Substitutions in an antibody Fv against phage late control gene D protein

The target is phage late control gene D protein (GPD) from Rhodanobacteraceae.

Target sequence: MRVQLEDDTVRVRIDEDELTELLQDVALLGSTSFGMAFTMRYAIDATDADACTLSGTAHEWRMEVPRGALRELQAKLPSKDGLTFDIPGRDTVATTVRFDVDVKDSLRRRRA

Starting heavy and light chains, each numbered sequentially: VH: QITLKESGPTLVKPTQTLTLTCTVSGFDLSQGLAHWIRQPPGKALEWLGVIWSTPYTKYNAAFMSRLTITKDNSKNQVVLTMNNMDPVDTATYYCARESLAFLIIDYWGQGTLVTVSS VL: DIQMTQSPSSLSASVGDRVTITCKASQDIRNLLAWYQQKPGKAPKLLIYDDNSRETGVPDRFSGSGYGTDFTFTISSLQPEDIATYFCQQYYRTPGTFGQGTKLEIK

Co-folded model of the target and the binder:
């Protein structure tokens, strides 16, 4: 799993095994050390809710992704297209979440 | 300081509906997950269900026909409703928090004993 | 659901003894296992998470080890205040499931 932070955009890229885990109620876990400053710990899981949510702090956060959306994404693989969610931010700033599956991994699996 | 406190009746008659309220403090319930877990006297812990921030719920299949978990973020409350109580439902009922990124249950309420008898 | 089986179901030991409790998962759960202590009449308290990480304030005599399906919880030198029931829990897959518990008593 890769997580990229670009201004108010959070991009999550996973492979097909990780997508299968999410759909089987297995959360994806990540941890990134920012030198001596802090460690960022995070989790991504799926729910049957209609909305993507992002909860927590800069050091510990959790993203909840609609299972229905993940199933639709799985059904159309391989695809360059992912999921996009807009999450309400504090007063003046929305967060954009982009969630996709690595297209190179999907193509490689189908060549076998 | 993260705390959870269960409140509600301690005695319920068979067939009645149990309602327990969990009041949380020290964390934002709109950004957290809460569990209900019970323990019959002298027996193992039994997971009842969980409510997500969204608020999506998942229930133990053995109880889902009579179990509802709801929350009120403005009051920092999670509510358990369990219909058609039976003496075998006598247990200590716990409210508990799941950590956001470690997935563990890191904080438990002190529990409330609910006795179901005539 | 993932079944968690603890051994033994009860254990009696002397102060200063090394105590070992095991937990077996019905499938691979990686290191996503916690150990809880529950003293009589009290709520469970988290001791160990991610197999071998001690929670803040937990004494060094408590430790965990394992990976995959077989996990061990150890008290290196039993103290009188360690009388409790100990539970494992997996959190690899929702719903997180508990072992049936091990009741620990002092001789």
């Amino acid at each position: 799993m890769r997580v990229q932070l670009e201004d108010d955009t959070v991009r999550v890229r996973i492979d097909e095994d990780e997508l299968t885990e999410l759909l089987q109620d297995v959360a994806l876990l990540g941890s990134t050390s920012f030198g001596m400053a802090f460690t960022m710990r995070y989790a991504i899981d799926a729910t049957d809710a209609d909305a993507c949510t992002l909860s927590g702090t800069a050091h510990e956060w959790r993203m909840e992704v609609p299972r229905g959306a993940l199933r639709e994404l799985q059904a159309k693989l391989p695809s360059k297209d992912g999921l996009t969610f807009d999450i309400p931010g504090r007063d003046t700033v929305a967060t954009t979440v982009r969630f996709d599956v690595d297209v190179k991994d999907s193509l490689r699996r189908r060549r076998a | 300081q993260i705390t959870l406190k269960e409140s509600g009746p301690t005695l319920v008659k068979p067939t009645q509906t149990l309602t327990l309220t969990c009041t949380v403090s020290g964390f934002d319930l709109s950004q957290g997950l809460a569990h209900w877990i019970r323990q019959p006297p002298g027996k193992a812990l039994e997971w009842l269900g969980v409510i997500w921030s969204t608020p999506y719920t998942k229930y133990n299949a053995a109880f889902m026909s009579r179990l509802t978990i709801t929350k009120d973020n403005s009051k920092n409350q999670v509510v358990l409703t369990m219909n058609n109580m039976d003496p075998v439902d006598t247990a200590t009922y716990y409210c508990a928090r799941e950590s956001l990124a470690f997935l563990i249950i890191d904080y438990w309420g002190q529990g409330t004993l609910v006795t179901v008898s005539s | 659901d993932i079944q968690m089986t603890q051994s033994p179901s009860s254990l009696s030991a002397s102060v200063g003894d090394r105590v070992t409790i095991t937990c077996k998962a019905s499938q691979d759960i990686r290191n996503l296992l916690a150990w809880y202590q529950q003293k009589p009449g009290k709520a469970p308290k988290l001791l160990i998470y991610d197999d071998n990480s001690r929670e803040t304030g937990v004494p060094d005599r408590f430790s965990g080890s394992g990976y995959g399906t077989d996990f061990t919880f150890t008290i290196s030198s039993l103290q009188p205040e360690d009388i409790a029931t100990y539970f494992c829990q997996q959190y690899y897959r929702t719903p997180g499931t508990f072992g049936q518990g091990t009741k620990l008593e002092i001789k």

However plausible they look, the structures and binding effects here are predictions, not measurements.

Q: What does heavy L103->D / light R93->I do to the starting design?

A: Computed binding drops sharply, so the start remains the working design. Heavy L103 lay against target A27 and L29, a nonpolar patch probably unsuited to aspartate, while light R93 hydrogen-bonded to the target Q24 backbone. The variant cannot be placed reliably, so its contacts are unknown.

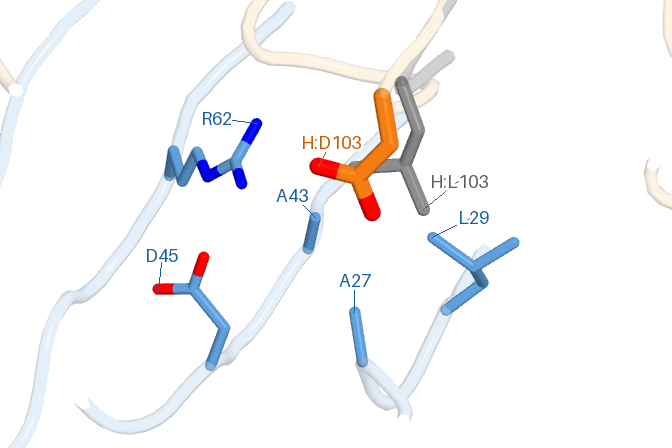
Heavy L103->D, overlaid on the earlier pose near target A27 and L29, with the old side chain gray, the new orange and target residues blue. The close-ups each come from a single predicted structure, whose polar contacts are dashed; the text follows the consensus of the predictions, so the two can differ.

Q: How does heavy L33->D / W52->K / A101->I fare?

A: It is a far poorer predicted binder, with no dependable binding position. Heavy L33 touched target R62, heavy W52 hydrogen-bonded to target D45, and heavy A101 nestled against target R41, Y42 and E60. Losing the tryptophan or crowding the alanine's site could be responsible.

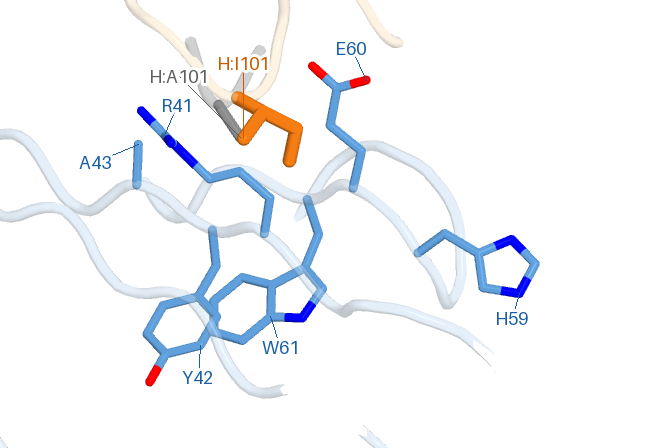
Heavy A101->I, overlaid on the earlier pose near target R41, Y42 and E60.

Q: What about heavy Y56->S / heavy F102->Y / light T94->R?

A: Predicted binding is stronger, and this becomes the working design. Light R94 keeps the backbone hydrogen bond to target D25 and adds a salt bridge to target D45, plausibly outweighing repulsion from target R62. Heavy S56 only grazes target T47 and D48, where tyrosine rested, and heavy Y102 still meets target R41 and E60. No substitution can be credited alone.

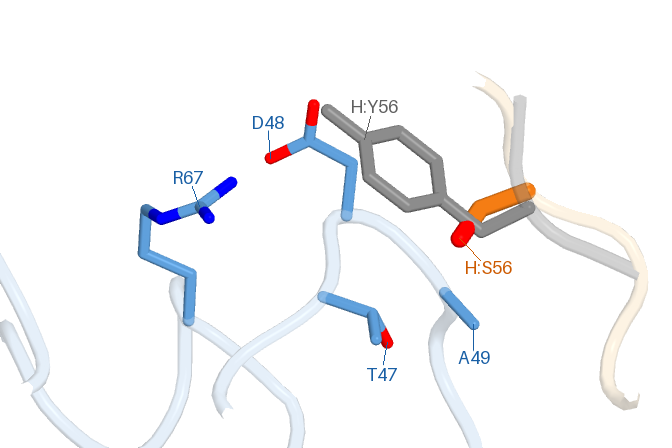
Heavy Y56->S beside target T47, D48 and A49.

Q: What follows from heavy L33->E / light R30->N / light R93->N?

A: The combination is computed to be highly unfavorable, and no trustworthy complex emerges. Light R30 paired with target E21, and light R93 lay along target D25 and V26. Removing both positive charges probably costs more than heavy E33 could recover near target R62.

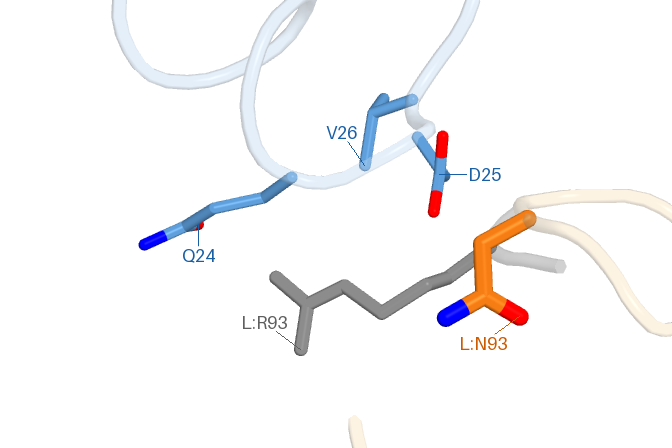
Light R93->N with target Q24, D25 and V26.

Q: How does heavy S56->H / light R93->Y compare?

A: Computed binding goes down. Heavy H56 restores contact with target T47 and D48, but light Y93 keeps only target V26, giving up Q24 and D25. A neutral ring may suit this acidic edge less than arginine does.

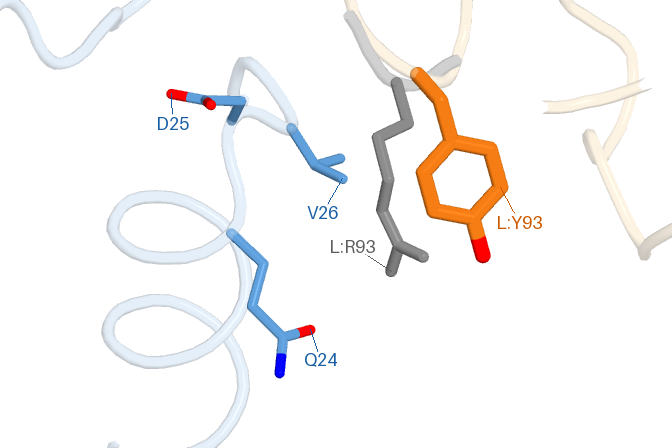
Light R93->Y with target Q24, D25 and V26.

Q: What happens with heavy W52->Q / heavy A101->H / light R93->L?

A: This is expected to be a much weaker binder, and its placement is uncertain. It removes the heavy W52 ring from target T47 and E64, and the arginine that bonded to target Q24. Heavy H101 may also be too bulky beside target R41 and E60.

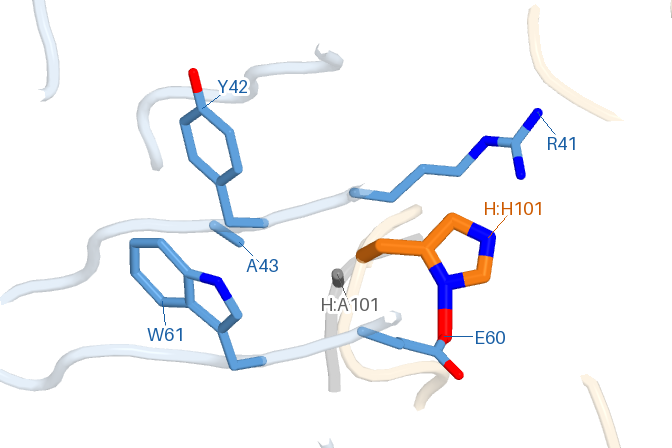
Heavy A101->H near target R41, Y42 and E60.

Q: And heavy A101->G / heavy Y102->F / light Y92->L?

A: Predicted binding is about the same, and the working design stays. Heavy G101 keeps only its backbone bond to target E60, while heavy F102 and light L92 preserve their predecessors' contacts. New hydrogen bonds from heavy S53 to target T53 and E64 may offset losses that include the light R94 bond to target D25.

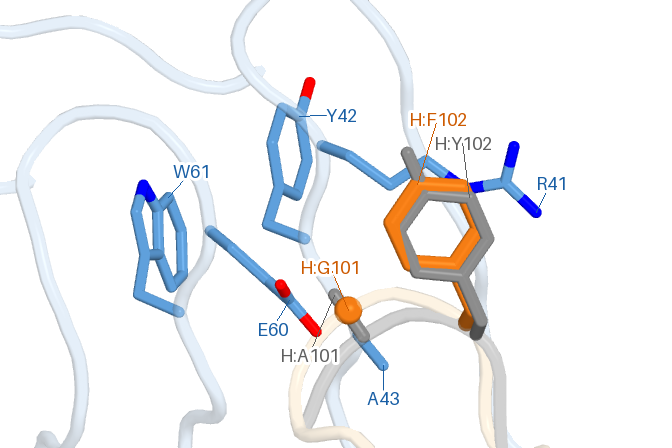
Heavy A101->G / Y102->F near target R41, Y42 and E60.

Q: What does heavy Q31->L / heavy T54->R / light R93->H do?

A: It gives a poorer predicted binder. Heavy L31 adds a backbone bond to target S55 as heavy L100 leaves that residue, and heavy position 54 shifts from target A49 to T53. Light H93 retains arginine's partners, so the contacts offer no clear explanation.

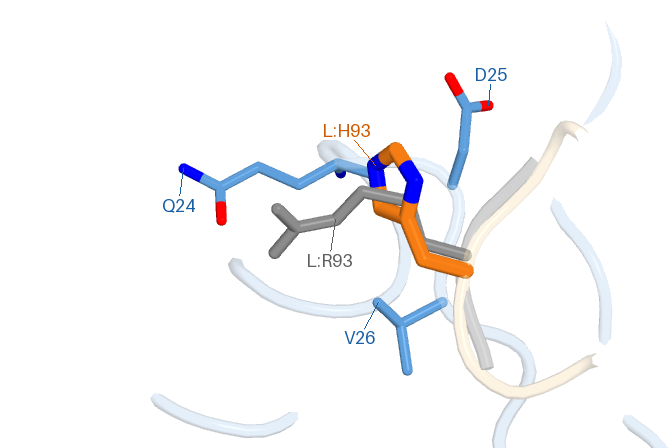
Light R93->H with target Q24, D25 and V26.

Q: How does heavy S53->G / light Y92->W / light R93->L fare?

A: Predicted binding is weaker. Heavy G53 lacks the hydroxyl that bonded to target E64, and heavy W52 slips off target T47 and E64. Light L93 holds only target V26. These losses apparently outweigh light W92 reaching target E21.

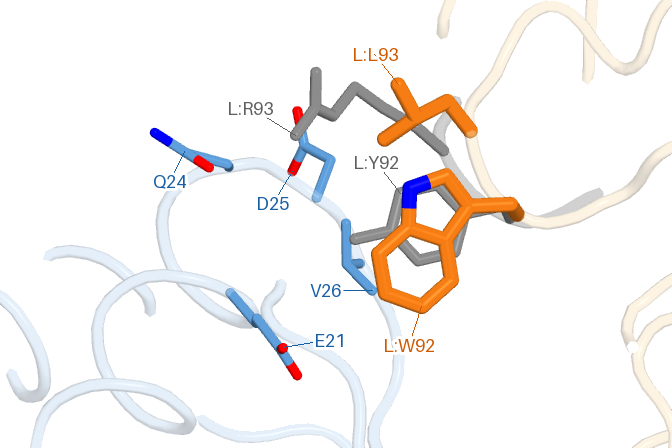
Light Y92->W / R93->L with target E21, Q24, D25 and V26.

Q: What comes of heavy A101->S / light D50->N?

A: Computed binding hardly moves, and neither substitution is kept. Light N50 loses the salt bridge to target R41. New hydrogen bonds, including heavy S101 to target E60 and heavy Y102 to target R41, may compensate.

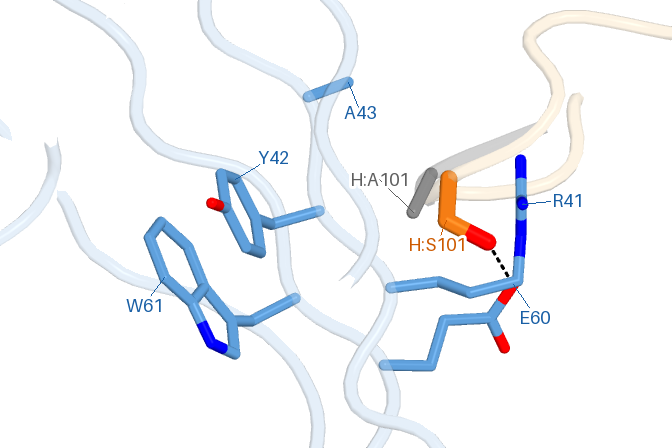
Heavy A101->S near target R41, Y42 and E60.

Q: What about heavy T54->S / A101->G?

A: Computed binding goes up, and both substitutions join the working design. Heavy S54 trades contact with target A49 for a hydrogen bond to target E64. Heavy G101 sheds alanine's side-chain contacts but keeps backbone bonds to target R41 and E60. Heavy S53 and S56 gain bonds to target E64 and D48, respectively, suggesting that the smaller residues together let the loops settle better.

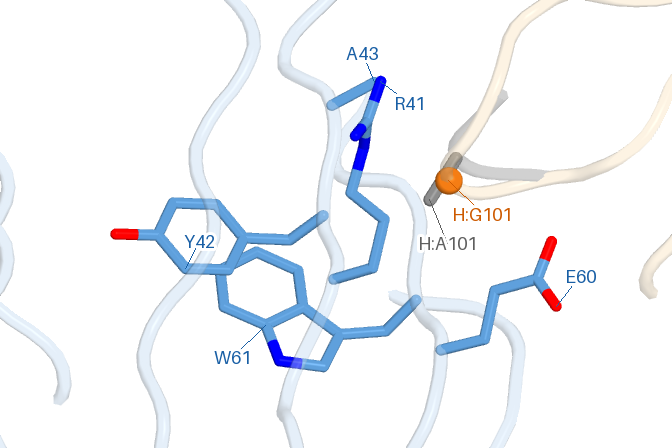
Heavy A101->G near target R41, Y42 and E60.

Q: How does heavy L33->F / light Y92->L / light R94->Y compare?

A: It is expected to be a weaker binder. Heavy F33 meets target R62 and E64 more fully, and light L92 still touches target V26. Light Y94 hydrogen-bonds to target R62 but forfeits the salt bridge to target D45 and the backbone bond to target D25, the likeliest costs.

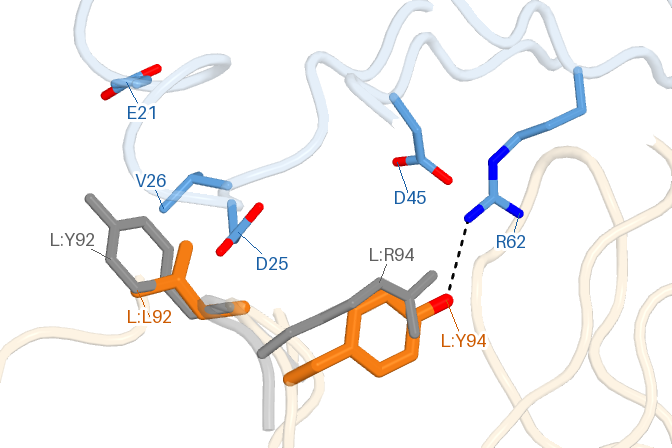
Light R94->Y / Y92->L with target D25, V26, D45 and R62.

Q: What happens with heavy L33->V / light Y92->P?

A: Predicted binding is much weaker. Heavy V33, like leucine, only brushes the target. Light P92 exchanges contact with target V26 for a backbone bond to target A27, while heavy L103 leaves target A27 and light R93 leaves target D25. Proline's rigid ring may distort the loop.

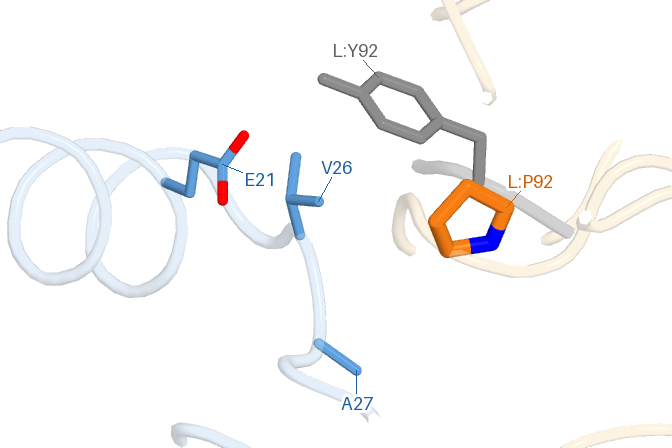
Light Y92->P with target E21, V26 and A27.

Q: And heavy Q31->L / Y102->P?

A: The pair is computed to be unfavorable. Heavy position 31 moves from target S55 to G56, and heavy P102 makes no lasting contact. The likely cost is losing the aromatic ring against target R41 and E60.

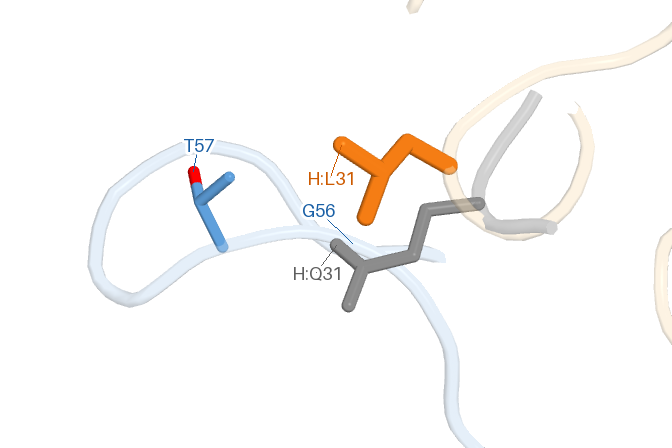
Heavy Q31->L near target G56 and T57, with the old binder overlaid on the new pose.

Q: What does heavy S56->Y / light L32->W do?

A: Computed binding falls steeply. Heavy Y56 rests on target T47 and D48 but loses serine's hydrogen bond, and light W32 spreads from target L29 onto V26 and A27. Backbone bonds from heavy S53 to target E64 and light R94 to target D25 disappear, so the added bulk may displace neighboring loops.

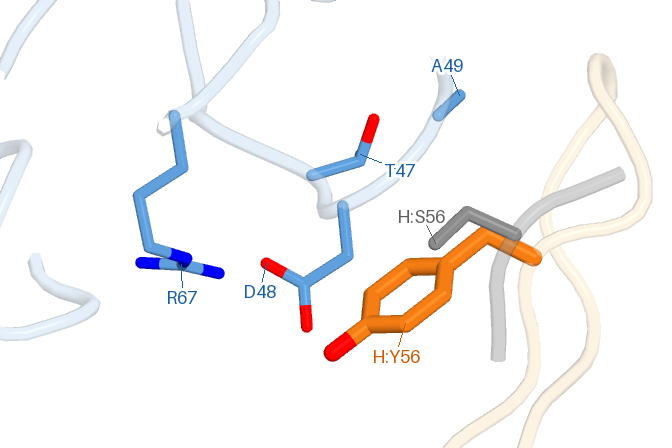
Heavy S56->Y beside target T47, D48 and A49.

Q: How does heavy S99->T / heavy Y102->F / light G96->L fare?

A: Predicted binding is essentially unchanged, so the working design stands. Heavy T99 keeps the backbone bond to target R62, heavy F102 still covers target R41 and E60, and light position 96 remains without a stable partner. These preserved contacts probably explain the tolerance.

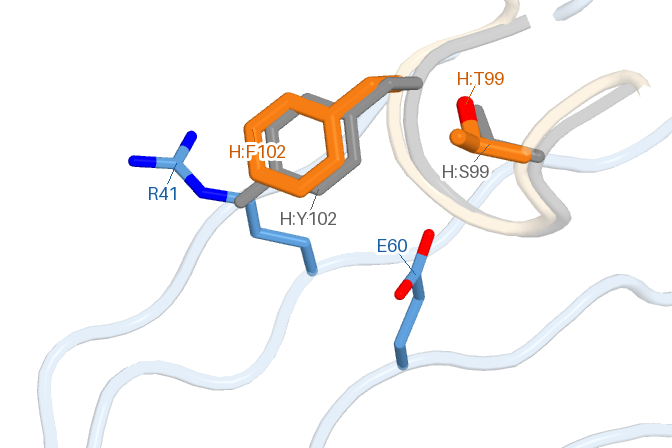
Heavy Y102->F / S99->T with target R41 and E60.

Q: What comes of heavy S54->T / heavy Y102->L / light R30->W?

A: The result is a poorer predicted binder. Heavy T54 keeps its bond to target E64 and also touches target A49 and T53. The likelier costs are that light W30 loses the salt bridge to target E21, heavy L102 misses target E60, and heavy G101 no longer bonds to target R41.

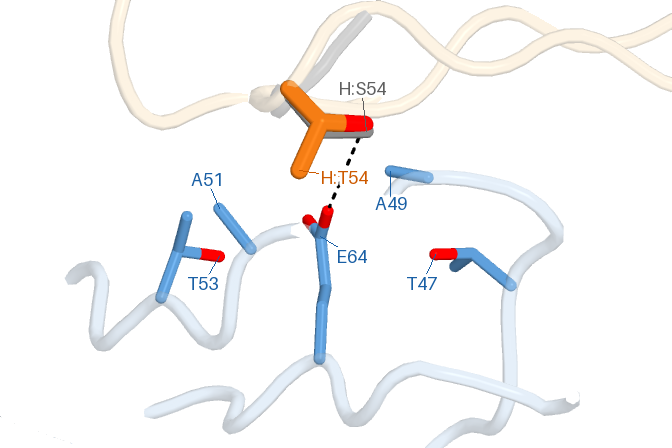
Heavy S54->T near target A49, T53 and E64.

Q: What about heavy K58->V / G101->A?

A: Computed binding declines. Heavy V58 cannot form lysine's salt bridge to target D25. Heavy A101 regains side-chain contact with target R41, Y42 and E60, but heavy L100 and L103 lose target W61 and A27, respectively. Either substitution could contribute.

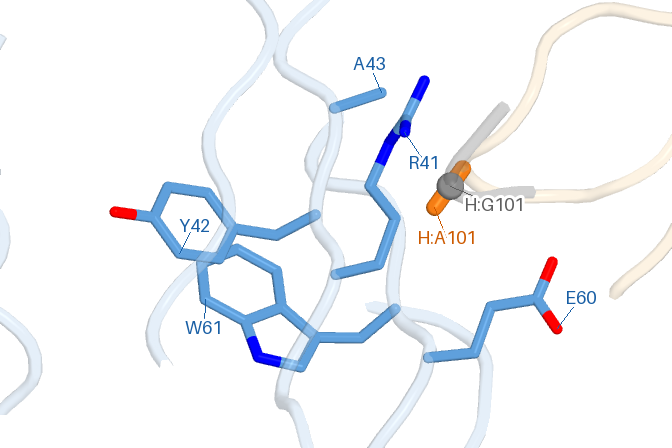
Heavy G101->A near target R41, Y42 and E60.

The best design overall carries heavy T54->S / Y56->S / A101->G / F102->Y and light T94->R. It is a far better predicted binder than the start, with a confidently modelled interface.

Final sequences: VH: QITLKESGPTLVKPTQTLTLTCTVSGFDLSQGLAHWIRQPPGKALEWLGVIWSSPSTKYNAAFMSRLTITKDNSKNQVVLTMNNMDPVDTATYYCARESLGYLIIDYWGQGTLVTVSS VL: DIQMTQSPSSLSASVGDRVTITCKASQDIRNLLAWYQQKPGKAPKLLIYDDNSRETGVPDRFSGSGYGTDFTFTISSLQPEDIATYFCQQYYRRPGTFGQGTKLEIK

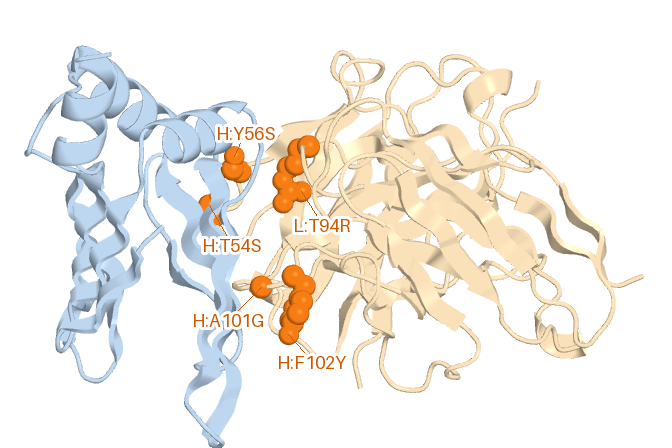
The final complex, with the target pale blue, the binder pale orange and side chains that differ from the start as orange spheres.

Because substitutions always come in groups here, preferences at single positions are inferences. The predictions favor a heavy loop at 99 to 101 whose backbone bonds to target R41, E60 and R62, with a small residue at heavy 101, tyrosine or phenylalanine at heavy 102, and leucine at heavy 103 against target A27 and L29. They also favor heavy W52 beside target D45, and small hydroxyl side chains at heavy 53, 54 and 56 for target E64 and D48.

Along the target's acidic residues, the predictions favor positive charge: light R30 for E21, heavy K58 and light R93 near D25, and light R94 for D45. They argue against removing those charges, putting acids at heavy 33 or 103, adding bulk at heavy 56, heavy 101 or light 32, and placing proline at heavy 102 or light 92.